The target is a helix-turn-helix transcriptional regulator from Actinomycetes.

Target sequence: MAMPSQSTPTDGAGTGTPLTEEPLEVTRADALAPMFKALGDPVRLRLLSMIASARGGEACVNELTGEFHLSGPTISHHLKVLRQAGLVDSDRRGTWVYYRLIPAALGVMSALLDAGTFLSGG

Starting antibody Fv: VH: EVKLEESGGGLVQPGGSMKLSCAASGFTFSDYQMNWVRQSPEKGLEWVAEILPKKYDYAIYYAESVKERFTILRDDSKSSVYLQMNSLRAEDTGIYYCSRMSGSSDSKPMRGMDVWGAGTTVTVSS VL: DIQMTQSPTSLSASVGETVTITCRTSENIFNRLTWYQQKQGKSPQVLVYNANNLGDGVPSRFSGSGSGTQYSLKINSLQPEDFGTYYCQHDLLEYYTFGGGTKLEIK

Computed backbone of the complex, before any changes:
Amino acid sequence: MAMPSQSTPTDGAGTGTPLTEEPLEVTRADALAPMFKALGDPVRLRLLSMIASARGGEACVNELTGEFHLSGPTISHHLKVLRQAGLVDSDRRGTWVYYRLIPAALGVMSALLDAGTFLSGG
Amino acid sequence: EVKLEESGGGLVQPGGSMKLSCAASGFTFSDYQMNWVRQSPEKGLEWVAEILPKKYDYAIYYAESVKERFTILRDDSKSSVYLQMNSLRAEDTGIYYCSRMSGSSDSKPMRGMDVWGAGTTVTVSS
Amino acid sequence: DIQMTQSPTSLSASVGETVTITCRTSENIFNRLTWYQQKQGKSPQVLVYNANNLGDGVPSRFSGSGSGTQYSLKINSLQPEDFGTYYCQHDLLEYYTFGGGTKLEIK
């Protein structure tokens, strides 16, 4: 079993601290909440999953749109919400926009939601 | 009955302004993406602008040919979409339709622009 | 932008004939193509969506086919009510492009 990595910053709250270990500070809650709000939508959850699992680590907007019954503008709006929340990044290559996961964002969310303290009995 | 009705067209001089209206009935207007599409003998059908529902923050997109001159607006309380047209040119002459984009809500297949009005004519001439 | 090239620009045909209209795109549009019919003096109506699905109430003599960058609308056994103008359109990106149209006239 792999040991957790200790690469947290020097702040007093620590970015890897699960919410089960101590109450969230206002600053940390403000920083994290937008990511969860962005994923509170089934289309955006699917988009994030498609981007994160894409061969080559990135997905073109045309490939993403093809998997839904929604219009291109609607998909672009959802992708903008994900990007503004810091979950994905993008760049334009000629006519096409490519999206890729920001893995650190998922790491922060995963660490926050870790229920390990409850599961270990304590 | 699902229906769209455009109004506000007419004759206008180059450089002038005009506002088109489109009244919707028979469906939950606030759930749908709405479009303006124009038609001329020379170019056939030409998409002009679209506005997404409130769920998608009323996001707006324009054809490059009308960008910065036209403004699309919607008022969900009146089930209406509008097109404010400024700095009109002769090439803006045509029949202007409003249309509803199907499938804007989620899981149903997109079926194109499934409802159109009868159109309103805009003539830009000296 | 994705260019939509529709051919022929016009064609004349007799009732009972079979005709095919084509639409080529400059990029793959992943079957996000709709065919519209516009009768004289009327607004357009959806005939085929997603390249090969018939719209509600559209007669089975209409069919769409193709993929990638090349698509076709076939009309079997033309009827008098089929004359008019046909347009293809993609909805893949944040804008929509219509083909230039094909005017189908009675011979």

All structures and effects described here are predictions from a model, and none has been checked by experiment.

## Candidate 1: H:Ser107

H:Ser107 to Ile alters a CDR-H3 residue that grazes target His69. (H: and L: mark the antibody's heavy and light chains, each numbered sequentially; target residues have no prefix.) The mutation is computed to be neutral, and the starting design remains the incumbent. Isoleucine makes no lasting contact with the target, so its added hydrophobic surface probably goes unused.

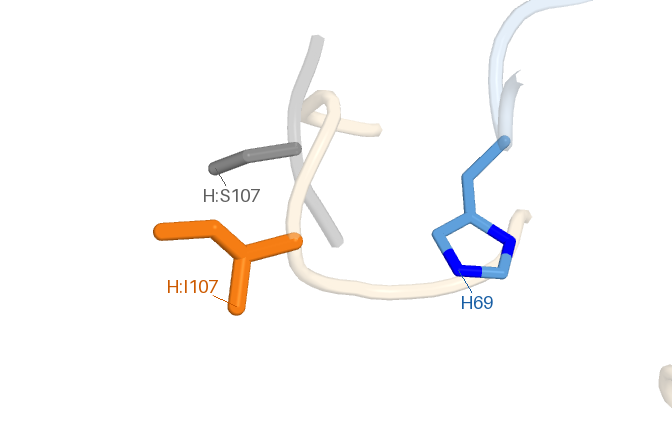
H:Ser107 to Ile near target His69, with the old side chain in gray, the new one in orange and the target in blue. Only one of the repeated predictions is pictured each time, with dashes for its possible hydrogen bonds; a bond that most other predictions lack is treated as absent in the text.

## Candidate 2: L:Leu92

In CDR-L3, L:Leu92 lies against helix residues Asn62 and Thr65 and strand residue Trp96. L:Leu92 to Tyr is expected to reduce affinity and is set aside. The model cannot place this variant on the target with confidence. A space that suits leucine may be too tight for a long, rigid phenol ring.

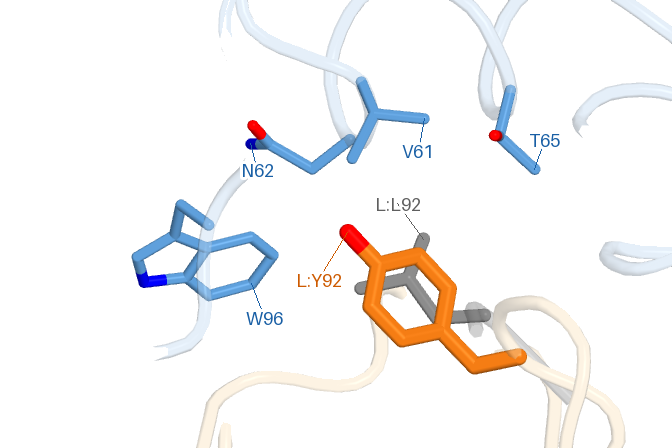
L:Leu92 to Tyr, with target Val61, Asn62, Thr65 and Trp96.

## Candidate 3: L:Tyr96

L:Tyr96 to Lys replaces a CDR-L3 ring that rests on Pro73. By the model, this candidate is about as likely to bind as the incumbent, which stays.

Lysine only brushes Pro73, and H:Pro109 leaves His69. Meanwhile, H:Gly103 forms a backbone hydrogen bond with Ser71, L:Glu27 hydrogen-bonds to Trp96, and L:Arg32 settles against Thr65. Either the ring contributes little or these gains offset its loss.

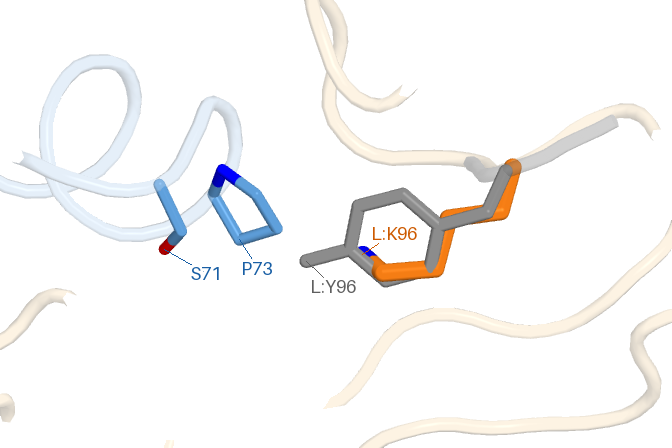
L:Tyr96 to Lys, with target Ser71 and Pro73.

## Candidate 4: H:Asp106

H:Asp106, in CDR-H3, makes only glancing contact with His69 and Leu70 in a target loop. H:Asp106 to Pro is computed to be favorable, and this candidate becomes the incumbent.

Proline itself lies lightly against Val43 and Leu70. Nearby, the backbone of H:Gly103 now hydrogen-bonds to the backbone of Ser71 and to Thr74. L:Phe30 also reaches Glu63, while H:Pro109 loses its packing on His69. Proline restricts backbone rotation and may hold CDR-H3 in a shape that fits the target; removing a charge beside nonpolar side chains could also help.

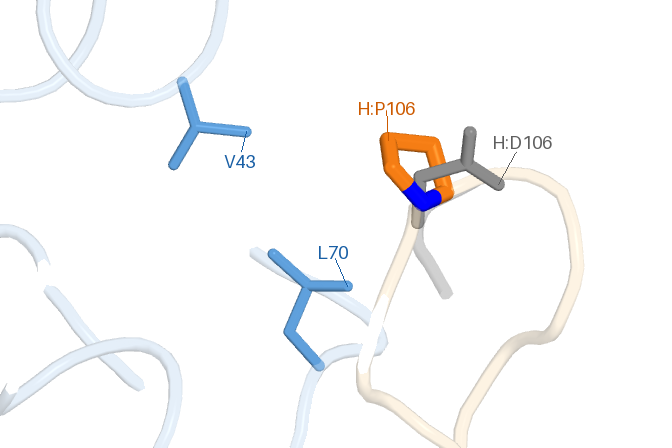
H:Asp106 to Pro, with target Val43 and Leu70.

## Candidate 5: H:Gln33 and H:Pro109

This candidate combines H:Gln33 to Phe in CDR-H1 with H:Pro109 to Ala in CDR-H3. The glutamine hydrogen-bonds to Ser71, and the proline skims His69. Together, the mutations are expected to reduce affinity, and neither is kept.

Phenylalanine lies against Thr74 but cannot hydrogen-bond to Ser71, and alanine still skims His69. H:Gly103 loses its hydrogen bonds and L:Phe30 leaves Glu63, although H:Ala59 gains contact with His77 and H:Tyr61 with Ser76 and the Pro73 backbone. The loss of polar pairing around Ser71 is a plausible cause, but the two mutations cannot be judged separately.

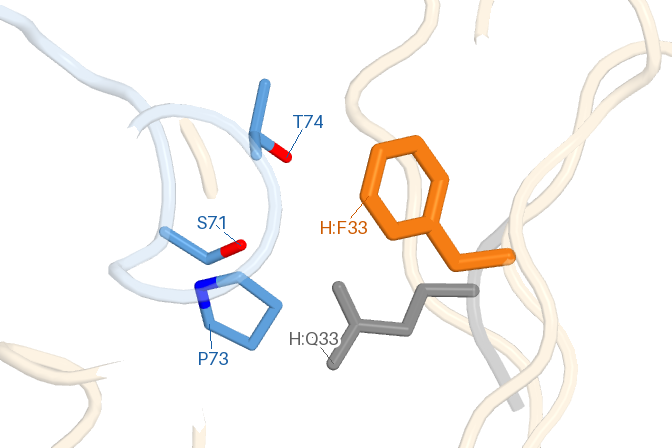
H:Gln33 to Phe, with target Ser71, Pro73 and Thr74.

## Candidate 6: H:Ser102

H:Ser102 to Gly removes a CDR-H3 side chain that only just reaches Ser71. The model makes this candidate less likely to bind, so the serine stays. Glycine has no persistent target contact, and its neighbor H:Gly103 no longer hydrogen-bonds to Ser71 or Thr74. Consecutive glycines probably leave the loop too flexible to hold that arrangement.

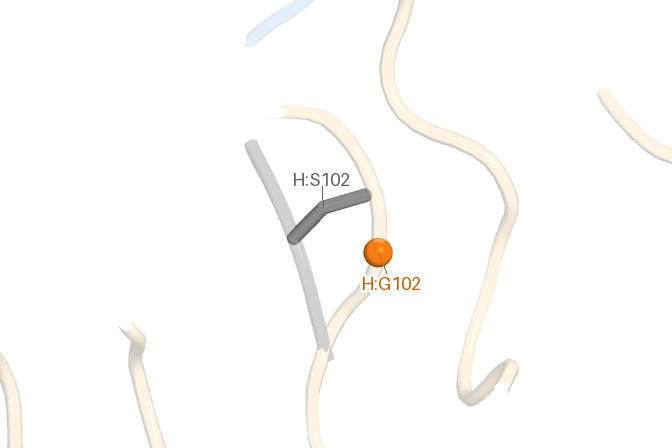
H:Ser102 to Gly, with no target residue near enough to be drawn.

## Candidate 7: H:Ser104

H:Ser104 to Thr adds a methyl group to a CDR-H3 residue in light contact with Leu70 and Thr74. This mutation is expected to enhance affinity and joins H:Pro106 in the incumbent. Threonine touches the same residues just as lightly, so the contacts do not explain the gain. Its branched side chain may steady the loop while retaining a hydroxyl.

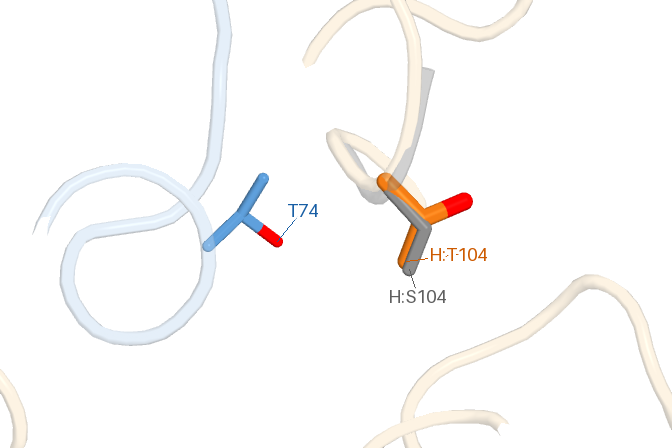
H:Ser104 to Thr, with target Thr74.

## Candidate 8: L:Glu94

L:Glu94, in CDR-L3, lies against Pro73 and Ser76 on a target helix and hydrogen-bonds to Ser76. L:Glu94 to Asp is computed to be unfavorable and is dropped.

Aspartate still touches both residues but loses the hydrogen bond. New contacts from H:Tyr61 to Ser76 and the Pro73 backbone, and from the H:Tyr56 backbone to His77, do not compensate. Since the charge is unchanged, the likely problem is reach: aspartate is shorter by a methylene group.

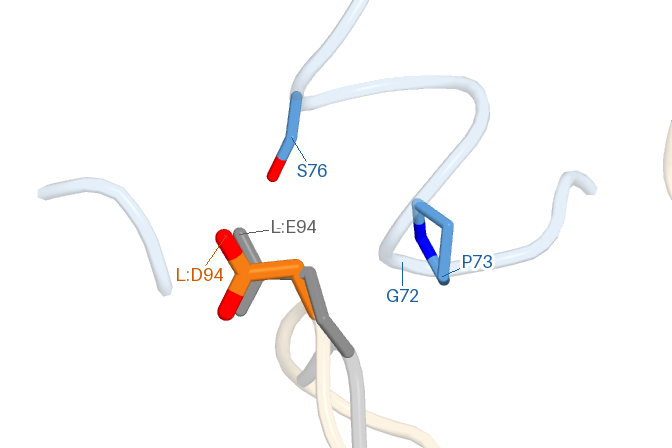
L:Glu94 to Asp, with target Gly72, Pro73 and Ser76.

## Candidate 9: H:Gly103

H:Gly103 to Tyr puts a large side chain on the CDR-H3 residue whose backbone hydrogen-bonds to Ser71 and Thr74. A large reduction in affinity is expected, and the incumbent keeps its glycine.

Tyrosine finds no stable target contact, and H:Met110 comes away from His69. H:Pro109 meets His69 instead, and H:Tyr56 and H:Asp57 gain contacts with His77. Glycine probably allows a close approach, or a backbone conformation, that tyrosine cannot reproduce.

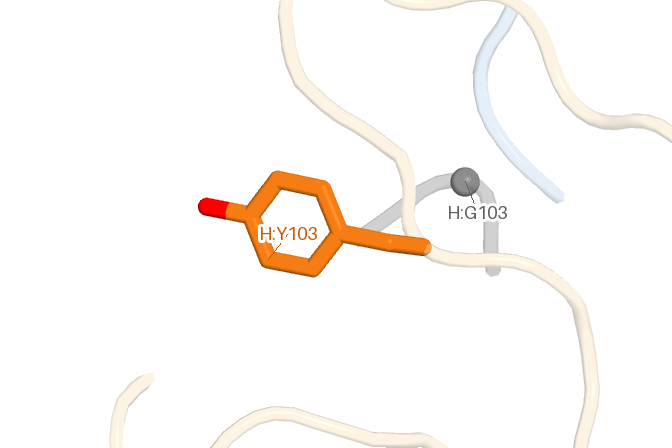
H:Gly103 to Tyr, with the old binder laid onto the new pose and no target residue near enough to be drawn.

## Candidate 10: H:Gln33

H:Gln33 to His changes the CDR-H1 hydrogen-bonding partner of Ser71, this time alone. The candidate is less likely to bind, by the model, and glutamine is retained.

Histidine hydrogen-bonds to Thr74 as well as Ser71. H:Tyr56 and H:Asp57 gain contacts with His77, and L:Tyr96 takes over from L:Glu94 against Pro73. These contacts offer no clear explanation. Both candidates with a ring here fare worse, which suggests that a slender, flexible amide fits better.

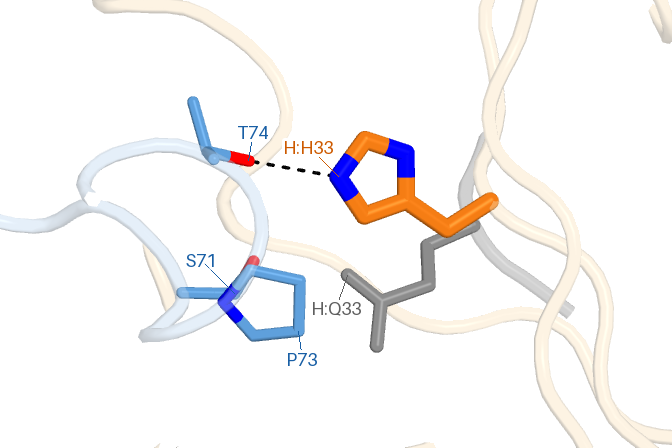
H:Gln33 to His, with target Ser71, Pro73 and Thr74.

## Candidate 11: L:Phe30 and L:Asn53

L:Phe30 to Asn in CDR-L1 is paired with L:Asn53 to Ser in CDR-L2. The phenylalanine rests on Asn62, while L:Asn53 has no regular target contact. The pair is computed to be favorable, and both mutations pass into the new incumbent.

L:Asn30 hydrogen-bonds to the backbone of Asn62, and L:Ser53 remains away from the target. A small amide may suit this polar part of the helix better than a hydrophobic ring, but neither mutation is tested alone, so the credit cannot be assigned.

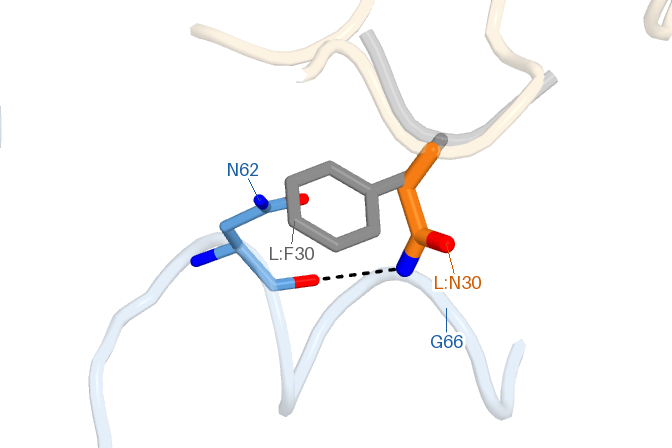
L:Phe30 to Asn, with target Asn62 and Gly66.

## Candidate 12: L:Glu94

L:Glu94 to Asp is now made in the updated incumbent, where glutamate still touches Pro73 and hydrogen-bonds to Ser76. The mutation is again expected to reduce affinity and is not kept. This time aspartate loses Ser76 altogether, touching only Pro73, which L:Tyr96 also contacts. The same result in two backgrounds supports the inference that side-chain length matters here.

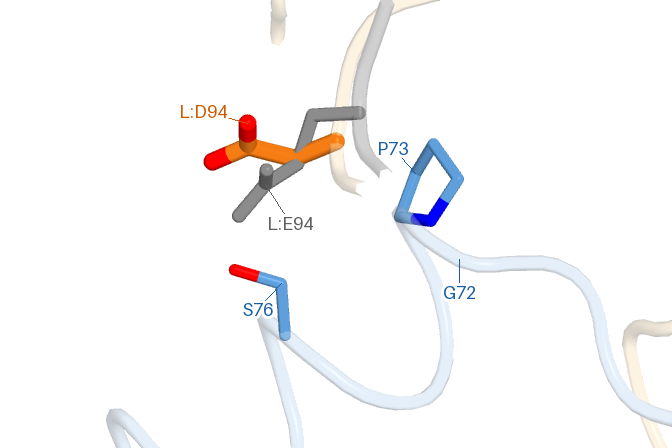
L:Glu94 to Asp in the updated incumbent, with target Gly72, Pro73 and Ser76.

## Candidate 13: L:Glu27

L:Glu27, in CDR-L1, lies against Trp96 and hydrogen-bonds to it. L:Glu27 to Met is expected to leave affinity about the same, and the incumbent stands. Methionine gives up the hydrogen bond but lies along both Thr95 and Trp96. Tryptophan offers a polar NH and a broad nonpolar face, so extra packing may make up for the missing bond.

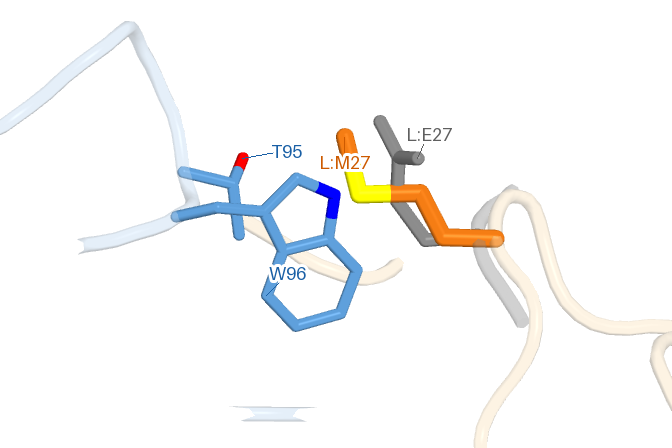
L:Glu27 to Met, with target Thr95 and Trp96.

## Candidate 14: L:Leu93

L:Leu93 to Ile exchanges isomers at a CDR-L3 position that presses on Trp96. By the model, this candidate is much less likely to bind, so leucine remains.

Isoleucine still contacts Trp96, as L:Ile2 now does too, while H:Met110 loses its packing on His69. These changes hardly account for so large an effect. Branching nearer the backbone may distort CDR-L3 or shift the way the antibody sits on the target.

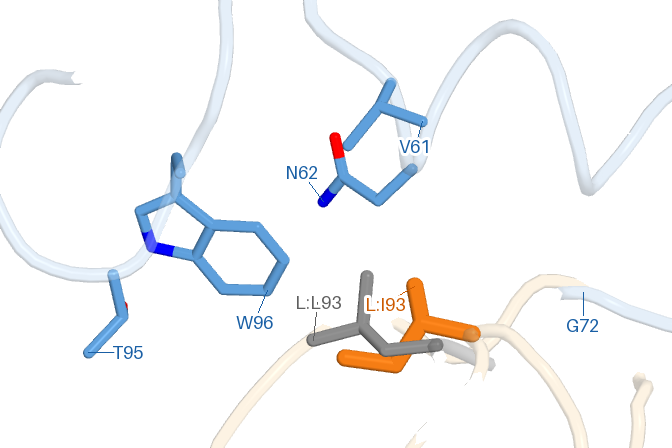
L:Leu93 to Ile, with target Val61, Asn62, Gly72, Thr95 and Trp96.

## Candidate 15: H:Tyr56

The ring of H:Tyr56, in CDR-H2, covers Thr74, His77 and His78 along a target helix. H:Tyr56 to Gly is computed to be strongly unfavorable and is discarded. No reliable placement on the target emerges for this variant. Removing the side chain probably takes away a major packing surface, and glycine may also loosen the loop.

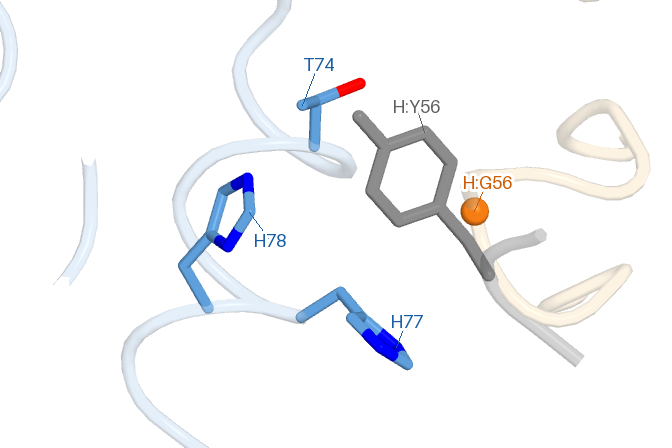
H:Tyr56 to Gly, with the variant laid onto the earlier design's pose beside target Thr74, His77 and His78.

## Candidate 16: L:Arg32

L:Arg32 reaches from CDR-L1 to hydrogen-bond with the backbone of Thr65 and Leu70. L:Arg32 to Leu is expected to reduce affinity sharply, and arginine is retained.

Leucine touches Thr65 but cannot donate side-chain hydrogen bonds. H:Gly103 also loses its bonds to Ser71 and Thr74, and H:Pro106 leaves Val43. New packing of H:Thr104 on Leu70, H:Pro109 on His69 and L:Tyr96 on Pro73 does not make up the difference. Arginine probably secures backbone carbonyls where the target's helix gives way to a loop, helping to align CDR-H3 as well.

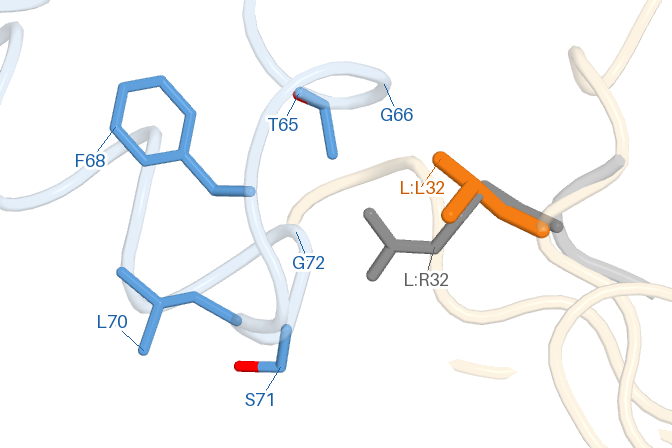
L:Arg32 to Leu, with target Thr65, Gly66, Phe68, Leu70, Ser71 and Gly72.

## Candidate 17: H:Tyr56

H:Tyr56 to Phe removes only the hydroxyl from the ring that covers Thr74, His77 and His78. The change is computed to be neutral, leaving the incumbent in place. Phenylalanine keeps Thr74 and His77 but not His78, and L:Asn30 gains a further hydrogen bond to Asn62. Set beside the glycine variant, this suggests that the ring matters and the hydroxyl is dispensable.

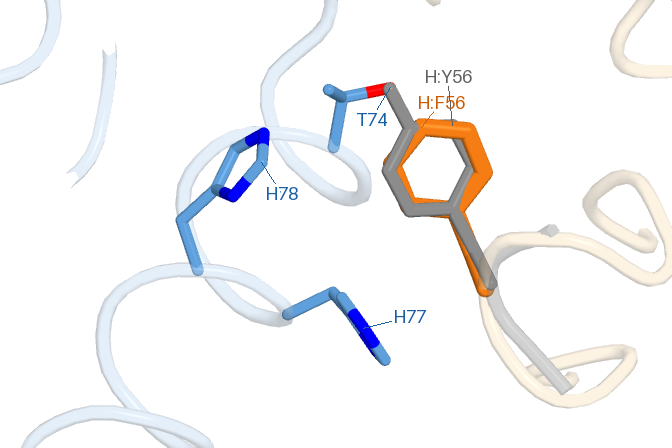
H:Tyr56 to Phe, with target Thr74, His77 and His78.

## The final design

The best design is candidate 11, which carries H:Ser104 to Thr, H:Asp106 to Pro, L:Phe30 to Asn and L:Asn53 to Ser. By the model, it is far more likely to bind than the starting design, and its interface is predicted with confidence.

Final sequence: VH: EVKLEESGGGLVQPGGSMKLSCAASGFTFSDYQMNWVRQSPEKGLEWVAEILPKKYDYAIYYAESVKERFTILRDDSKSSVYLQMNSLRAEDTGIYYCSRMSGTSPSKPMRGMDVWGAGTTVTVSS VL: DIQMTQSPTSLSASVGETVTITCRTSENINNRLTWYQQKQGKSPQVLVYNANSLGDGVPSRFSGSGSGTQYSLKINSLQPEDFGTYYCQHDLLEYYTFGGGTKLEIK

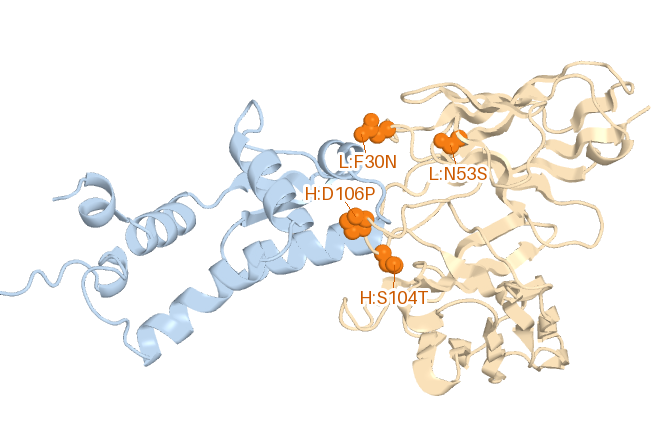
The final complex, with the target in pale blue, the antibody in pale orange and the side chains that differ from the start as orange spheres.

## What the target favors

Along the target's stretch from Thr65 to Thr74, the predictions favor precise hydrogen bonding: a long donor at L:Arg32 for the Thr65 and Leu70 backbone, a flexible amide at H:Gln33 for Ser71, and glycine at H:103 to bring its own backbone to Ser71 and Thr74. That glycine is best accompanied by H:Ser102, H:Thr104 and H:Pro106, which ends up against Val43. H:Met110 also engages His69 and Ser71, though it is never varied.

On the helix from Pro73 to His78, they favor an aromatic ring at H:56, either tyrosine or phenylalanine, and the reach of L:Glu94 to Ser76. Around Asn62 and Trp96, they favor leucines at L:92 and L:93, and L:Asn30 in combination with L:Ser53. There is more freedom at L:27, L:96 and H:107, where the mutations tried make little predicted difference.

The changes to avoid, according to the model, are bulk at H:103 or L:92, a ring at H:33, glycine at H:56 or H:102, and a nonpolar replacement for L:Arg32. Even conservative swaps need care, since aspartate at L:94 and isoleucine at L:93 are both expected to reduce affinity.